The target was a DUF4430 domain-containing protein from Clostridia. Its binding site consisted mainly of beta strands, one of which offered an exposed backbone edge, with loop and helix residues around the margin.

Target sequence: MDRKKTLGFAALFIVAVIAADYLQNGREMSVYNSRSLTAGAIKQEHLIVVVNRLYIPDKMDCAREIVRKCRENDFSNIRFSYDYGIPNELHAAIYLSEHDVKRGKPVFTLSYTVKGGTLTDYNIVDNPQEFELVIE

Starting sequence of the 88-residue minibinder: GLVTLTQLFRDEDGKNIRITGEYEGDDPDYPYDLSGVATEEDIEDFLEQFLAGADDDAEITIDVEADDDDLLERVKRLARAALRRARQ

Here is the predicted structure of the unmutated complex.
């Protein structure tokens, strides 16, 4: 293989690596759809989250990051209005891309709820130690 | 009790629609599937089910936000029509 063809293959490989890195790590996750319900002591948040990644290597780490973003109000495309009530139930379905959302088959789901059931004064921001994160 | 529900929808073009409703009444029994692209029918179904929980003479507040003005006005018309039907 002559020197010019070798340099061409090397350049193509570098571009492919950069593209793959961007598709896996360079895009922010976003909230595709959400529903907030407040009724008495119940403050529920239901999310459809698109991670914008090629794959999810560790579902529990991904779930913890989603919970962190909810707790810290750190999604780039939506801001939760916690001035009027902080959730005490969080449910999400997680997808790789917006395209996959239409297919209706999430990679996994999560729930972040109070251990042992109903407690009216806890919320996901002030009382994280009282909550249990479960993925399915 | 006082019920507040906020629903985020996306249309076919990926534009966001946010509907916030508030009333005195019962929790809505609305099993809306969040995984789909919202049609006008989906928005009408949401509004109908949400409003069904309101007490007969309750004041109902509906706030609509949308990514563009044409979409905003179309959804506002849907909300006004749903509110008129609920008050009959």

All structures and binding outcomes here were computer predictions, judged by a model's interface score rather than measured.

In the starting design, the binder's first strand paired with that edge: the backbones of its Thr4, Thr6 and Leu8 hydrogen-bonded to those of target Thr38, Ser36 and Ser34, respectively. A binder loop carrying Pro28, Tyr30 and Leu34 covered nearby target side chains. Each variant was made from, and compared with, the best binder so far, called the reference, which was initially the starting design.

The first variant changed phenylalanine 9 to threonine, at a first-strand position that only grazed target Asn33. It was far inferior by the score, and no reliable bound arrangement emerged. So faint a contact could hardly explain the loss, and the large aromatic ring may instead have supported the binder's own fold.

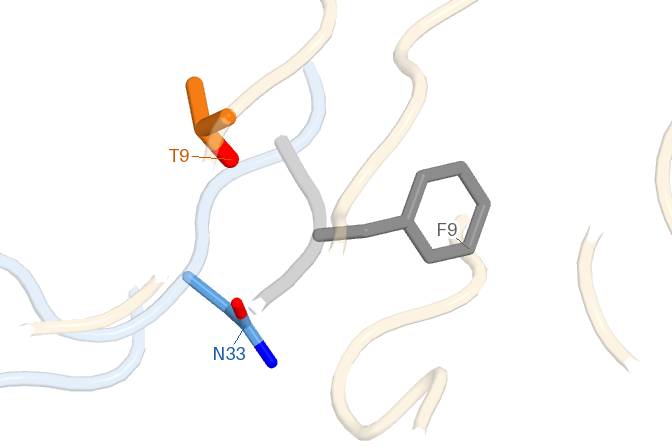
Phenylalanine 9 to threonine beside target Asn33, overlaid on the reference pose, with the old side chain gray, the new one orange and the target blue. Here and below, any dashes link polar atoms that lie close in one sampled model; the text goes by what most predictions agree on, which may be fewer bonds.

In the binder's loop, tyrosine 30 to arginine replaced a ring that rested against target Arg35. The score was essentially unchanged, and the reference was kept. Arg30 only brushed target Arg35, while binder Leu34 picked up contact with target Leu47, which may have offset the lost packing.

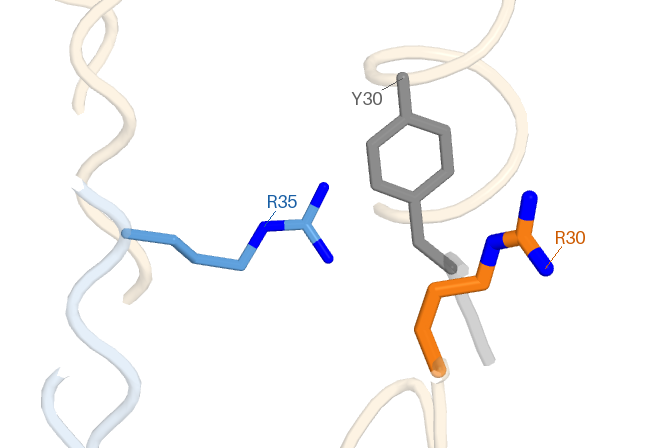
Tyrosine 30 to arginine, shown with target Arg35.

Threonine 6 to phenylalanine was combined with arginine 10 to alanine. Thr6 paired with the backbone of target Ser36. Arg10 hydrogen-bonded to the backbone of target Val31 and Tyr32, lay against that tyrosine, and formed a salt bridge with target Glu98. This variant was inferior by the score and could not be placed on the target with confidence. Losing the arginine's interactions was a plausible cause, although the two substitutions were not separated.

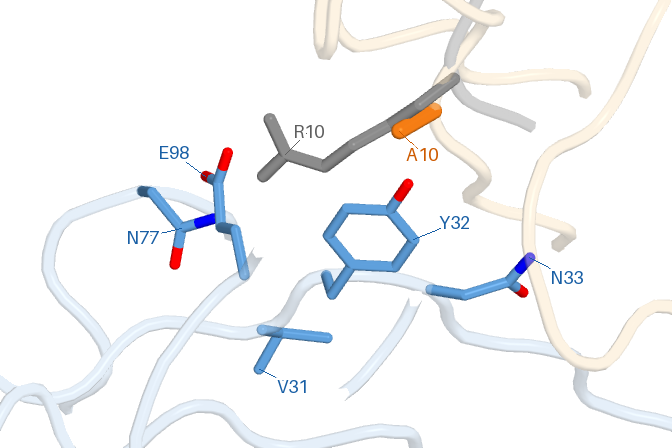
Arginine 10 to alanine among target Val31, Tyr32, Asn33, Asn77 and Glu98.

Arginine 10 to methionine altered only the residue that linked target Tyr32 and Glu98. By the score it was far inferior, and its binding mode was uncertain. Methionine is long and flexible but has neither the charge nor the hydrogen-bond donors of arginine, which suggested that this position needed polar chemistry as well as reach.

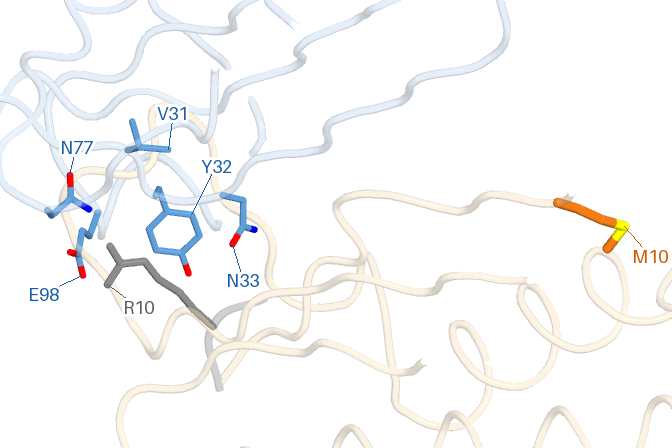
Arginine 10 to methionine, overlaid on the reference pose near target Val31, Tyr32 and Glu98.

Glutamine 7 to lysine replaced a strand residue that hydrogen-bonded to the backbone of target Ser34 and both bonded to and leaned on target Arg35. The result was inferior by the score, with no dependable pose. A glutamine amide can donate and accept hydrogen bonds, whereas lysine only donates, and its positive charge was probably unwelcome beside the target arginine.

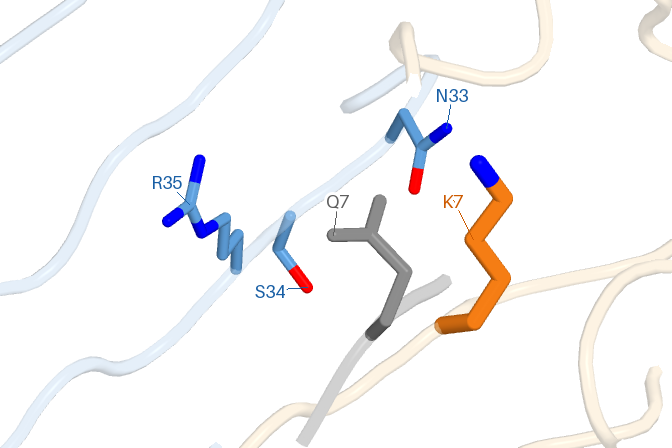
Glutamine 7 to lysine, with target Asn33, Ser34 and Arg35.

On the same strand, leucine 5 to tryptophan changed a side chain lying against target Arg35 and Leu37. This proved inferior by the score. The complex was too uncertain for contacts to be read, but the bulky indole may have crowded the paired strands.

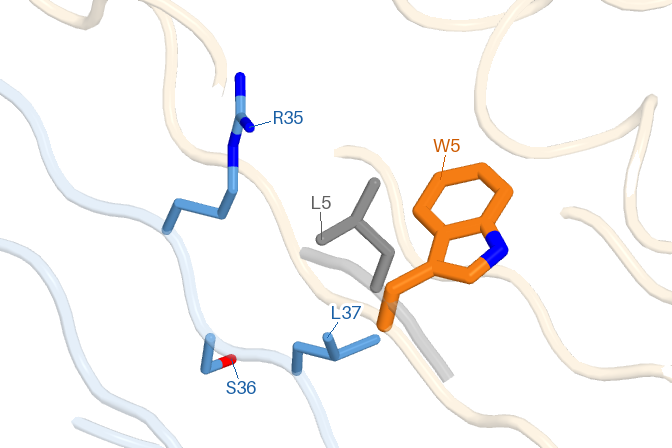
Leucine 5 to tryptophan, opposite target Arg35, Ser36 and Leu37.

Two loop substitutions came together: leucine 34 to threonine and serine 35 to methionine. Leu34 made a backbone hydrogen bond to target Asn33 and nestled among target Asn33, Ser34, Arg35, His46 and Ile48, while Ser35 had only glancing contacts. The variant was comparable by the score and was not carried forward. Thr34 held no stable contact, and Met35 merely skimmed target Asn33 and Ile48. The contacts did not explain why losing so much packing cost so little.

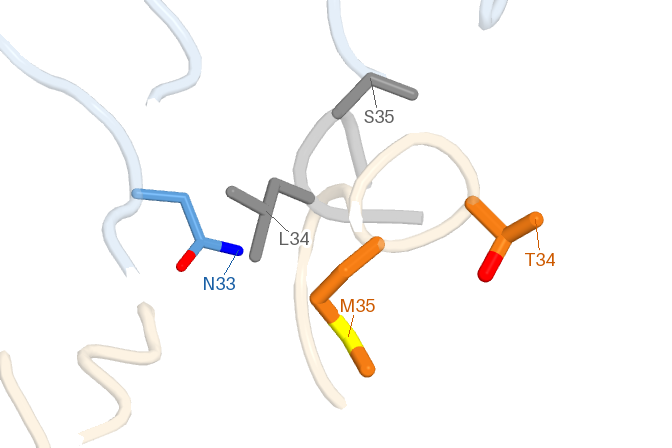
Leucine 34 to threonine and serine 35 to methionine near target Asn33, with the reference binder overlaid on the new pose.

Phenylalanine 9 to arginine exchanged the ring that lightly touched target Asn33 for a long, charged side chain. It was far inferior by the score and gave no trustworthy pose. Since both a small and a large polar residue had fared badly here, the hydrophobic ring itself seemed to matter, perhaps for holding the strand in shape.

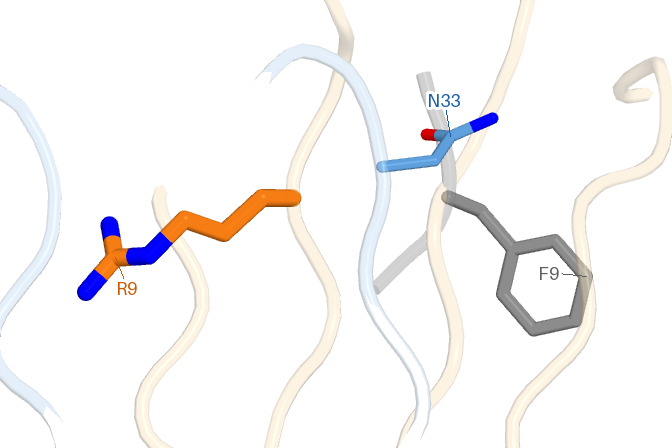
Phenylalanine 9 to arginine, overlaid on the reference pose beside target Asn33.

Another variant joined phenylalanine 9 to threonine, near target Asn33, with leucine 34 to histidine, at the loop's contact with target Asn33, His46 and Ile48. The pair was far inferior by the score, and the binder's placement was unresolved. Thr9 alone had already caused a large loss, so the result showed only that His34 did not rescue it.

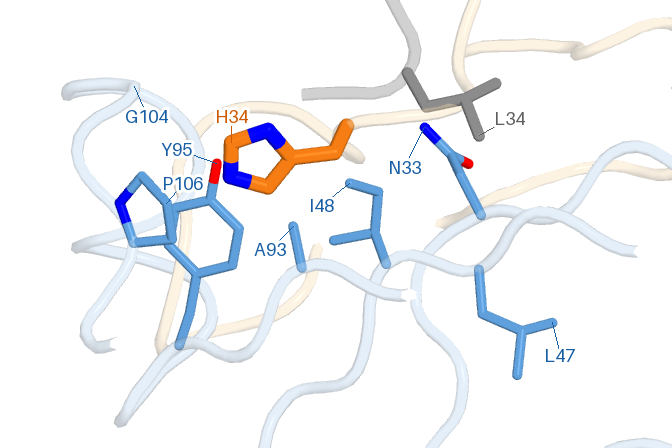
Leucine 34 to histidine, overlaid on the reference pose near target Asn33, Leu47, Ile48 and Tyr95.

Leucine 5 to valine shortened the side chain that met target Arg35 and Leu37. This variant was far superior by the score and became the reference. Val5 kept the contact with target Arg35. Binder Gln7 gained a hydrogen bond to target Asn33, and binder Thr4 and Thr20 reached target Tyr84, although Arg10 lost its bond to target Val31 and Leu34 its packing with target Asn33. Valine is compact and beta-branched, which favors strand geometry, so it may have let the strands settle together more comfortably than leucine or tryptophan did.

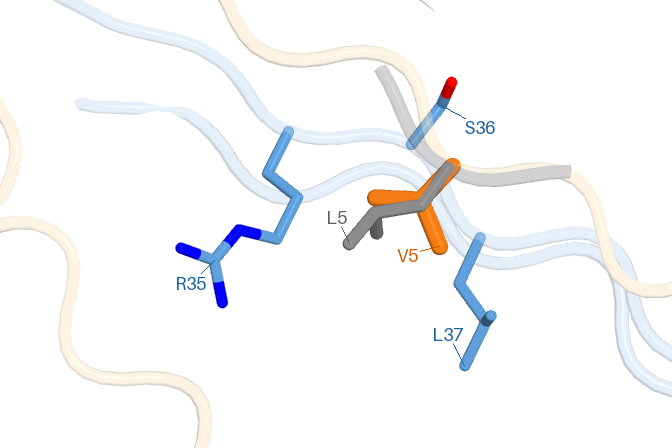
Leucine 5 to valine, opposite target Arg35, Ser36 and Leu37.

With Val5 in place, leucine 8 to tyrosine altered a residue that lay against target Asn33 and Ser34 and paired with the latter's backbone. It was inferior by the score. Tyr8 kept those interactions and added target Tyr32 and Ile78, while binder Tyr30 settled against target Arg35. The contacts offered no clear reason for the decline: touching more of the target did not guarantee better predicted binding.

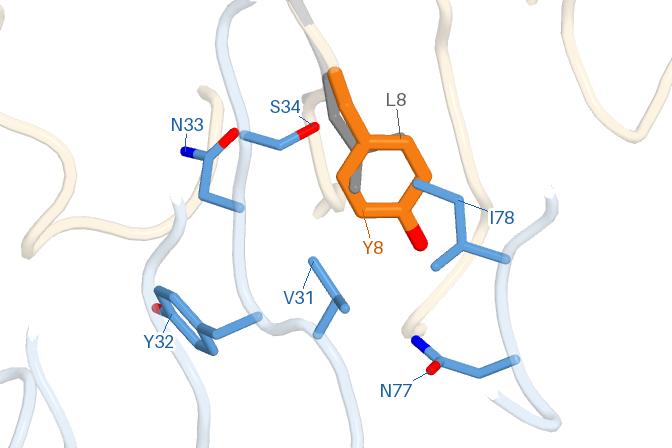
Leucine 8 to tyrosine among target Tyr32, Asn33, Ser34 and Ile78.

Proline 31 to aspartate changed a loop residue in marginal contact with target Arg35. By the score, the variant was inferior. Asp31 formed no lasting contact, even with that arginine, and binder Leu8 lost its packing with target Asn33. The proline's rigid ring may have helped to shape the loop.

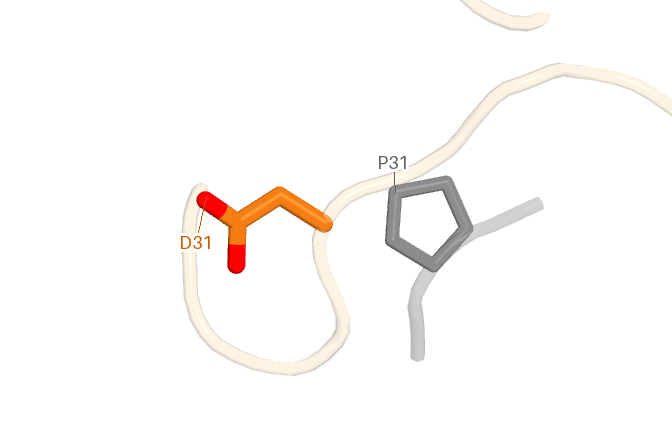
Proline 31 to aspartate, with the reference binder overlaid on the new pose.

Near the start of the first strand, valine 3 to glutamine replaced a residue that only skirted target Leu37, Thr38 and Ala39. It was far inferior by the score, leaving no credible pose. As at position 9, the loss exceeded what the contacts suggested, and valine probably served to stabilize the strand or its packing within the binder.

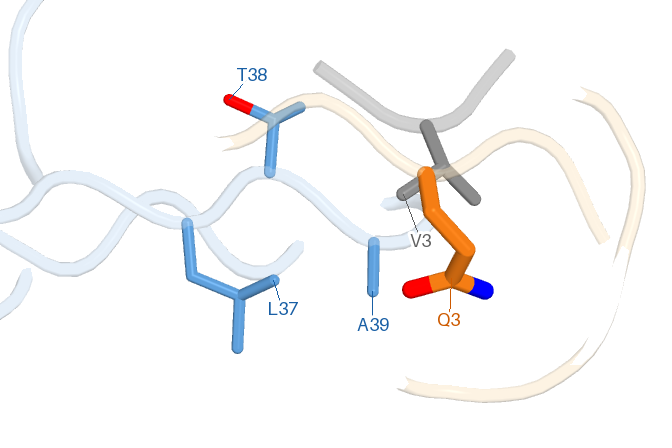
Valine 3 to glutamine, with target Leu37, Thr38 and Ala39.

Aspartate 27 to alanine was paired with serine 35 to proline. In the reference, Asp27 rested on target Ala39 and Ser35 scarcely reached target Ile48. The variant was superior by the score, and both loop substitutions entered the reference. Ala27 only grazed target Leu37 and Ala39, while the backbone of Pro35 hydrogen-bonded to target Asn33. Binder Tyr30 and Leu34 regained packing with target Arg35 and Asn33, respectively, and Val5 shifted from target Arg35 to Leu37. Binder Thr4 left target Tyr84, and Gln7 lost its bond to target Asn33. Proline may have stiffened the loop in a useful shape, but neither substitution could be credited alone.

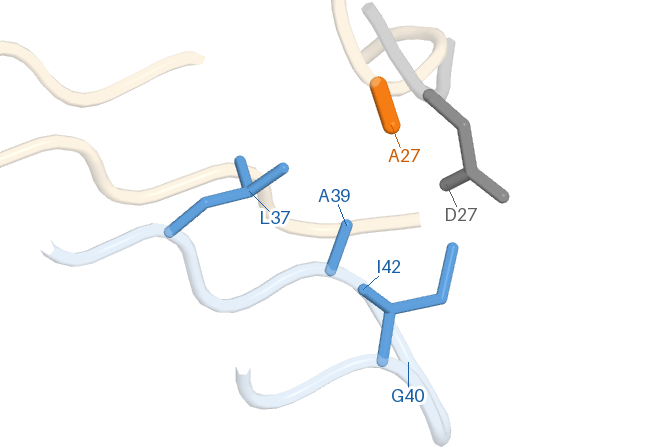
Aspartate 27 to alanine near target Leu37, Ala39, Gly40 and Ile42.

Tyrosine 30 to phenylalanine removed the hydroxyl from the ring lying on target Arg35. Superior by the score, this variant became the reference. Phe30 preserved the packing, and binder Tyr32 gained hydrogen bonds to target His46 and His91, while Gln7 lost its bond to target Arg35. An aromatic face suits arginine's flat, charged group, and the plainer ring may have allowed the loop to sit closer to the histidines.

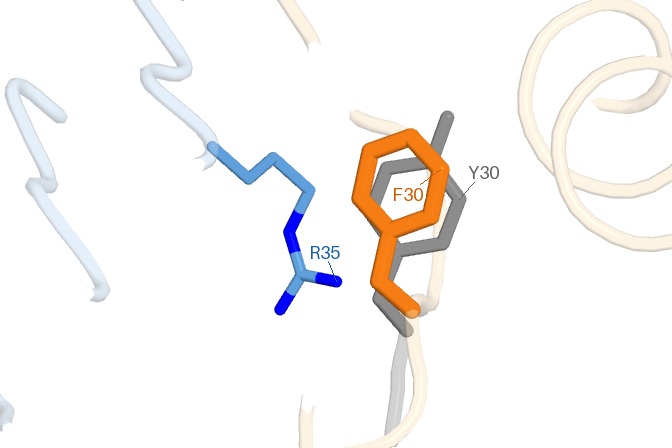
Tyrosine 30 to phenylalanine beside target Arg35.

Phenylalanine 30 to tryptophan then enlarged the ring in contact with target Arg35. The change was inferior by the score. Trp30 still covered that arginine, and binder Gln7 recovered its bond to it. However, binder Leu8 parted from target Ile78, and backbone hydrogen bonds were lost between Arg10 and target Asn33 and between Pro31 and target Arg35. The extra bulk probably displaced neighboring parts of the interface.

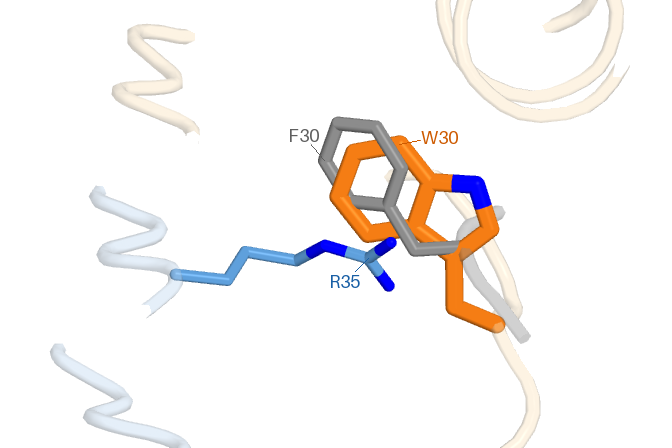
Phenylalanine 30 to tryptophan beside target Arg35.

Leucine 8 to proline replaced a residue that paired with the backbone of target Ser34 and touched target Ile78. It was far inferior by the score. Pro8 lay against target Ser34 and made a backbone bond to target Asn33, but the original pairing was gone. Binder Gln7 lost its bond to target Ser34, and Arg10 lost both its bond to target Asn33 and its salt bridge with target Glu98. Proline has no backbone NH and fits strands poorly, so it likely distorted this stretch beyond what added contacts with target Arg35 could repay.

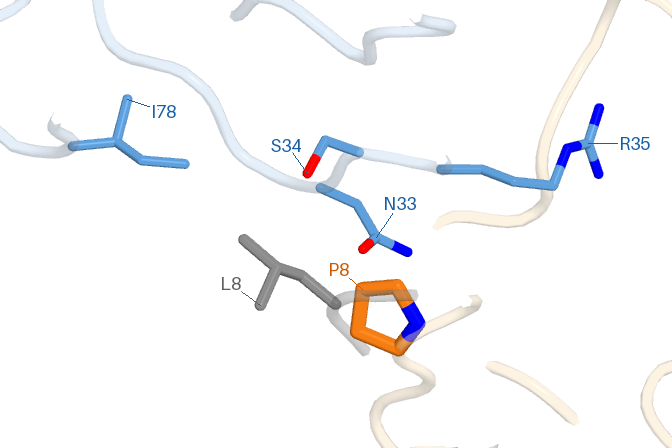
Leucine 8 to proline, with target Asn33, Ser34, Arg35 and Ile78.

Leucine 2 to isoleucine moved the branch point of a side chain at the fringe of target Thr38, Ala39 and Gly40. The score stayed about level, and the reference stood. Ile2 made the same faint contacts, consistent with a conservative substitution at a peripheral position.

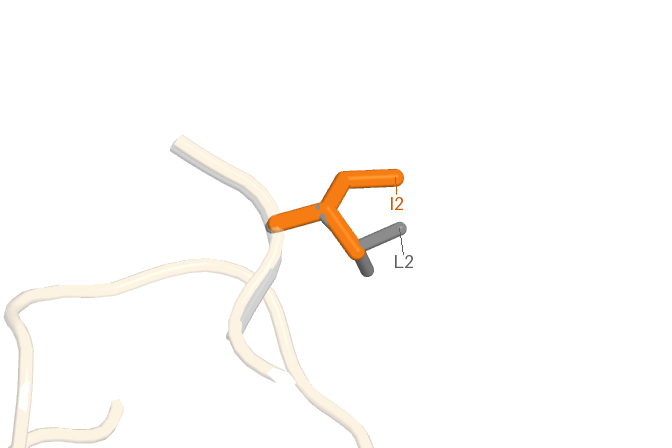
Leucine 2 to isoleucine in the binder.

Threonine 4 to leucine was combined with phenylalanine 30 to tryptophan. Thr4 paired with the backbone of target Thr38, and Phe30 covered target Arg35. The combination was inferior by the score. Leu4 kept the pairing and reached target Tyr84, and Trp30 stayed on the arginine, but the loop lost hydrogen bonds from binder Pro31 to target Arg35 and from binder Tyr32 to target His46 and His91. Trp30 had been unfavorable alone and was the likelier cause, leaving the effect of Leu4 uncertain.

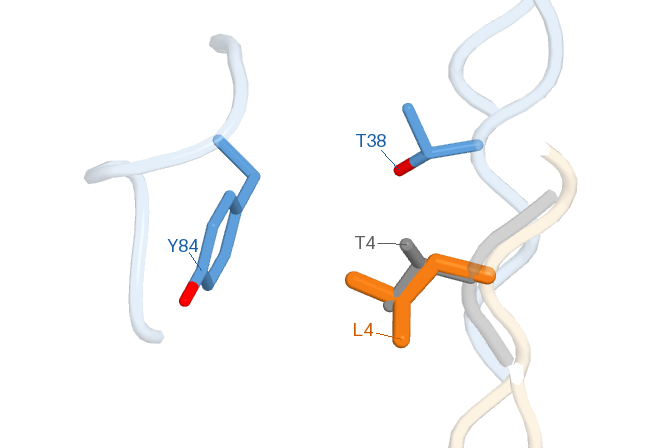
Threonine 4 to leucine, with target Thr38 and Tyr84.

The best design overall carried leucine 5 to valine, aspartate 27 to alanine, tyrosine 30 to phenylalanine and serine 35 to proline. It was far superior to the start by the score, and its interface was predicted with confidence.

Final sequence: GLVTVTQLFRDEDGKNIRITGEYEGDAPDFPYDLPGVATEEDIEDFLEQFLAGADDDAEITIDVEADDDDLLERVKRLARAALRRARQ

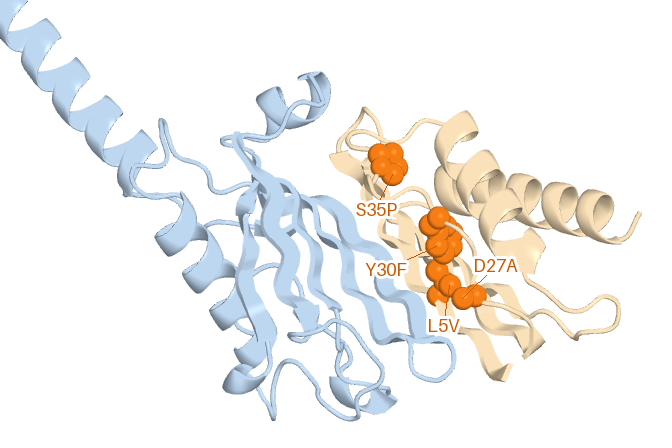
The whole final complex, with the target pale blue, the binder pale orange and the side chains that differ from the start as orange spheres.

The predictions favored a binder whose first strand paired, through positions 4, 6 and 8, with target Thr38, Ser36 and Ser34. Along that strand they preferred a compact valine at 5 against target Leu37, a neutral glutamine at 7 beside target Arg35, leucine at 8 near target Ile78, and arginine at 10 to reach target Glu98. Hydrophobic Val3 and Phe9 in the binder were worth keeping despite their slight contact with the target.

In the binder's loop, the predictions favored phenylalanine at 30 over target Arg35, proline at 31, and Ala27 together with Pro35. Binder Tyr32 engaged target His46 and His91 but was never varied, and binder Leu34 packed broadly without proving essential. The substitutions to avoid, by these predictions, were proline within the paired strand, oversized aromatics at 5, 8 or 30, lysine at 7, aspartate at 31, polar residues at 3 or 9, and nonpolar replacements for Arg10.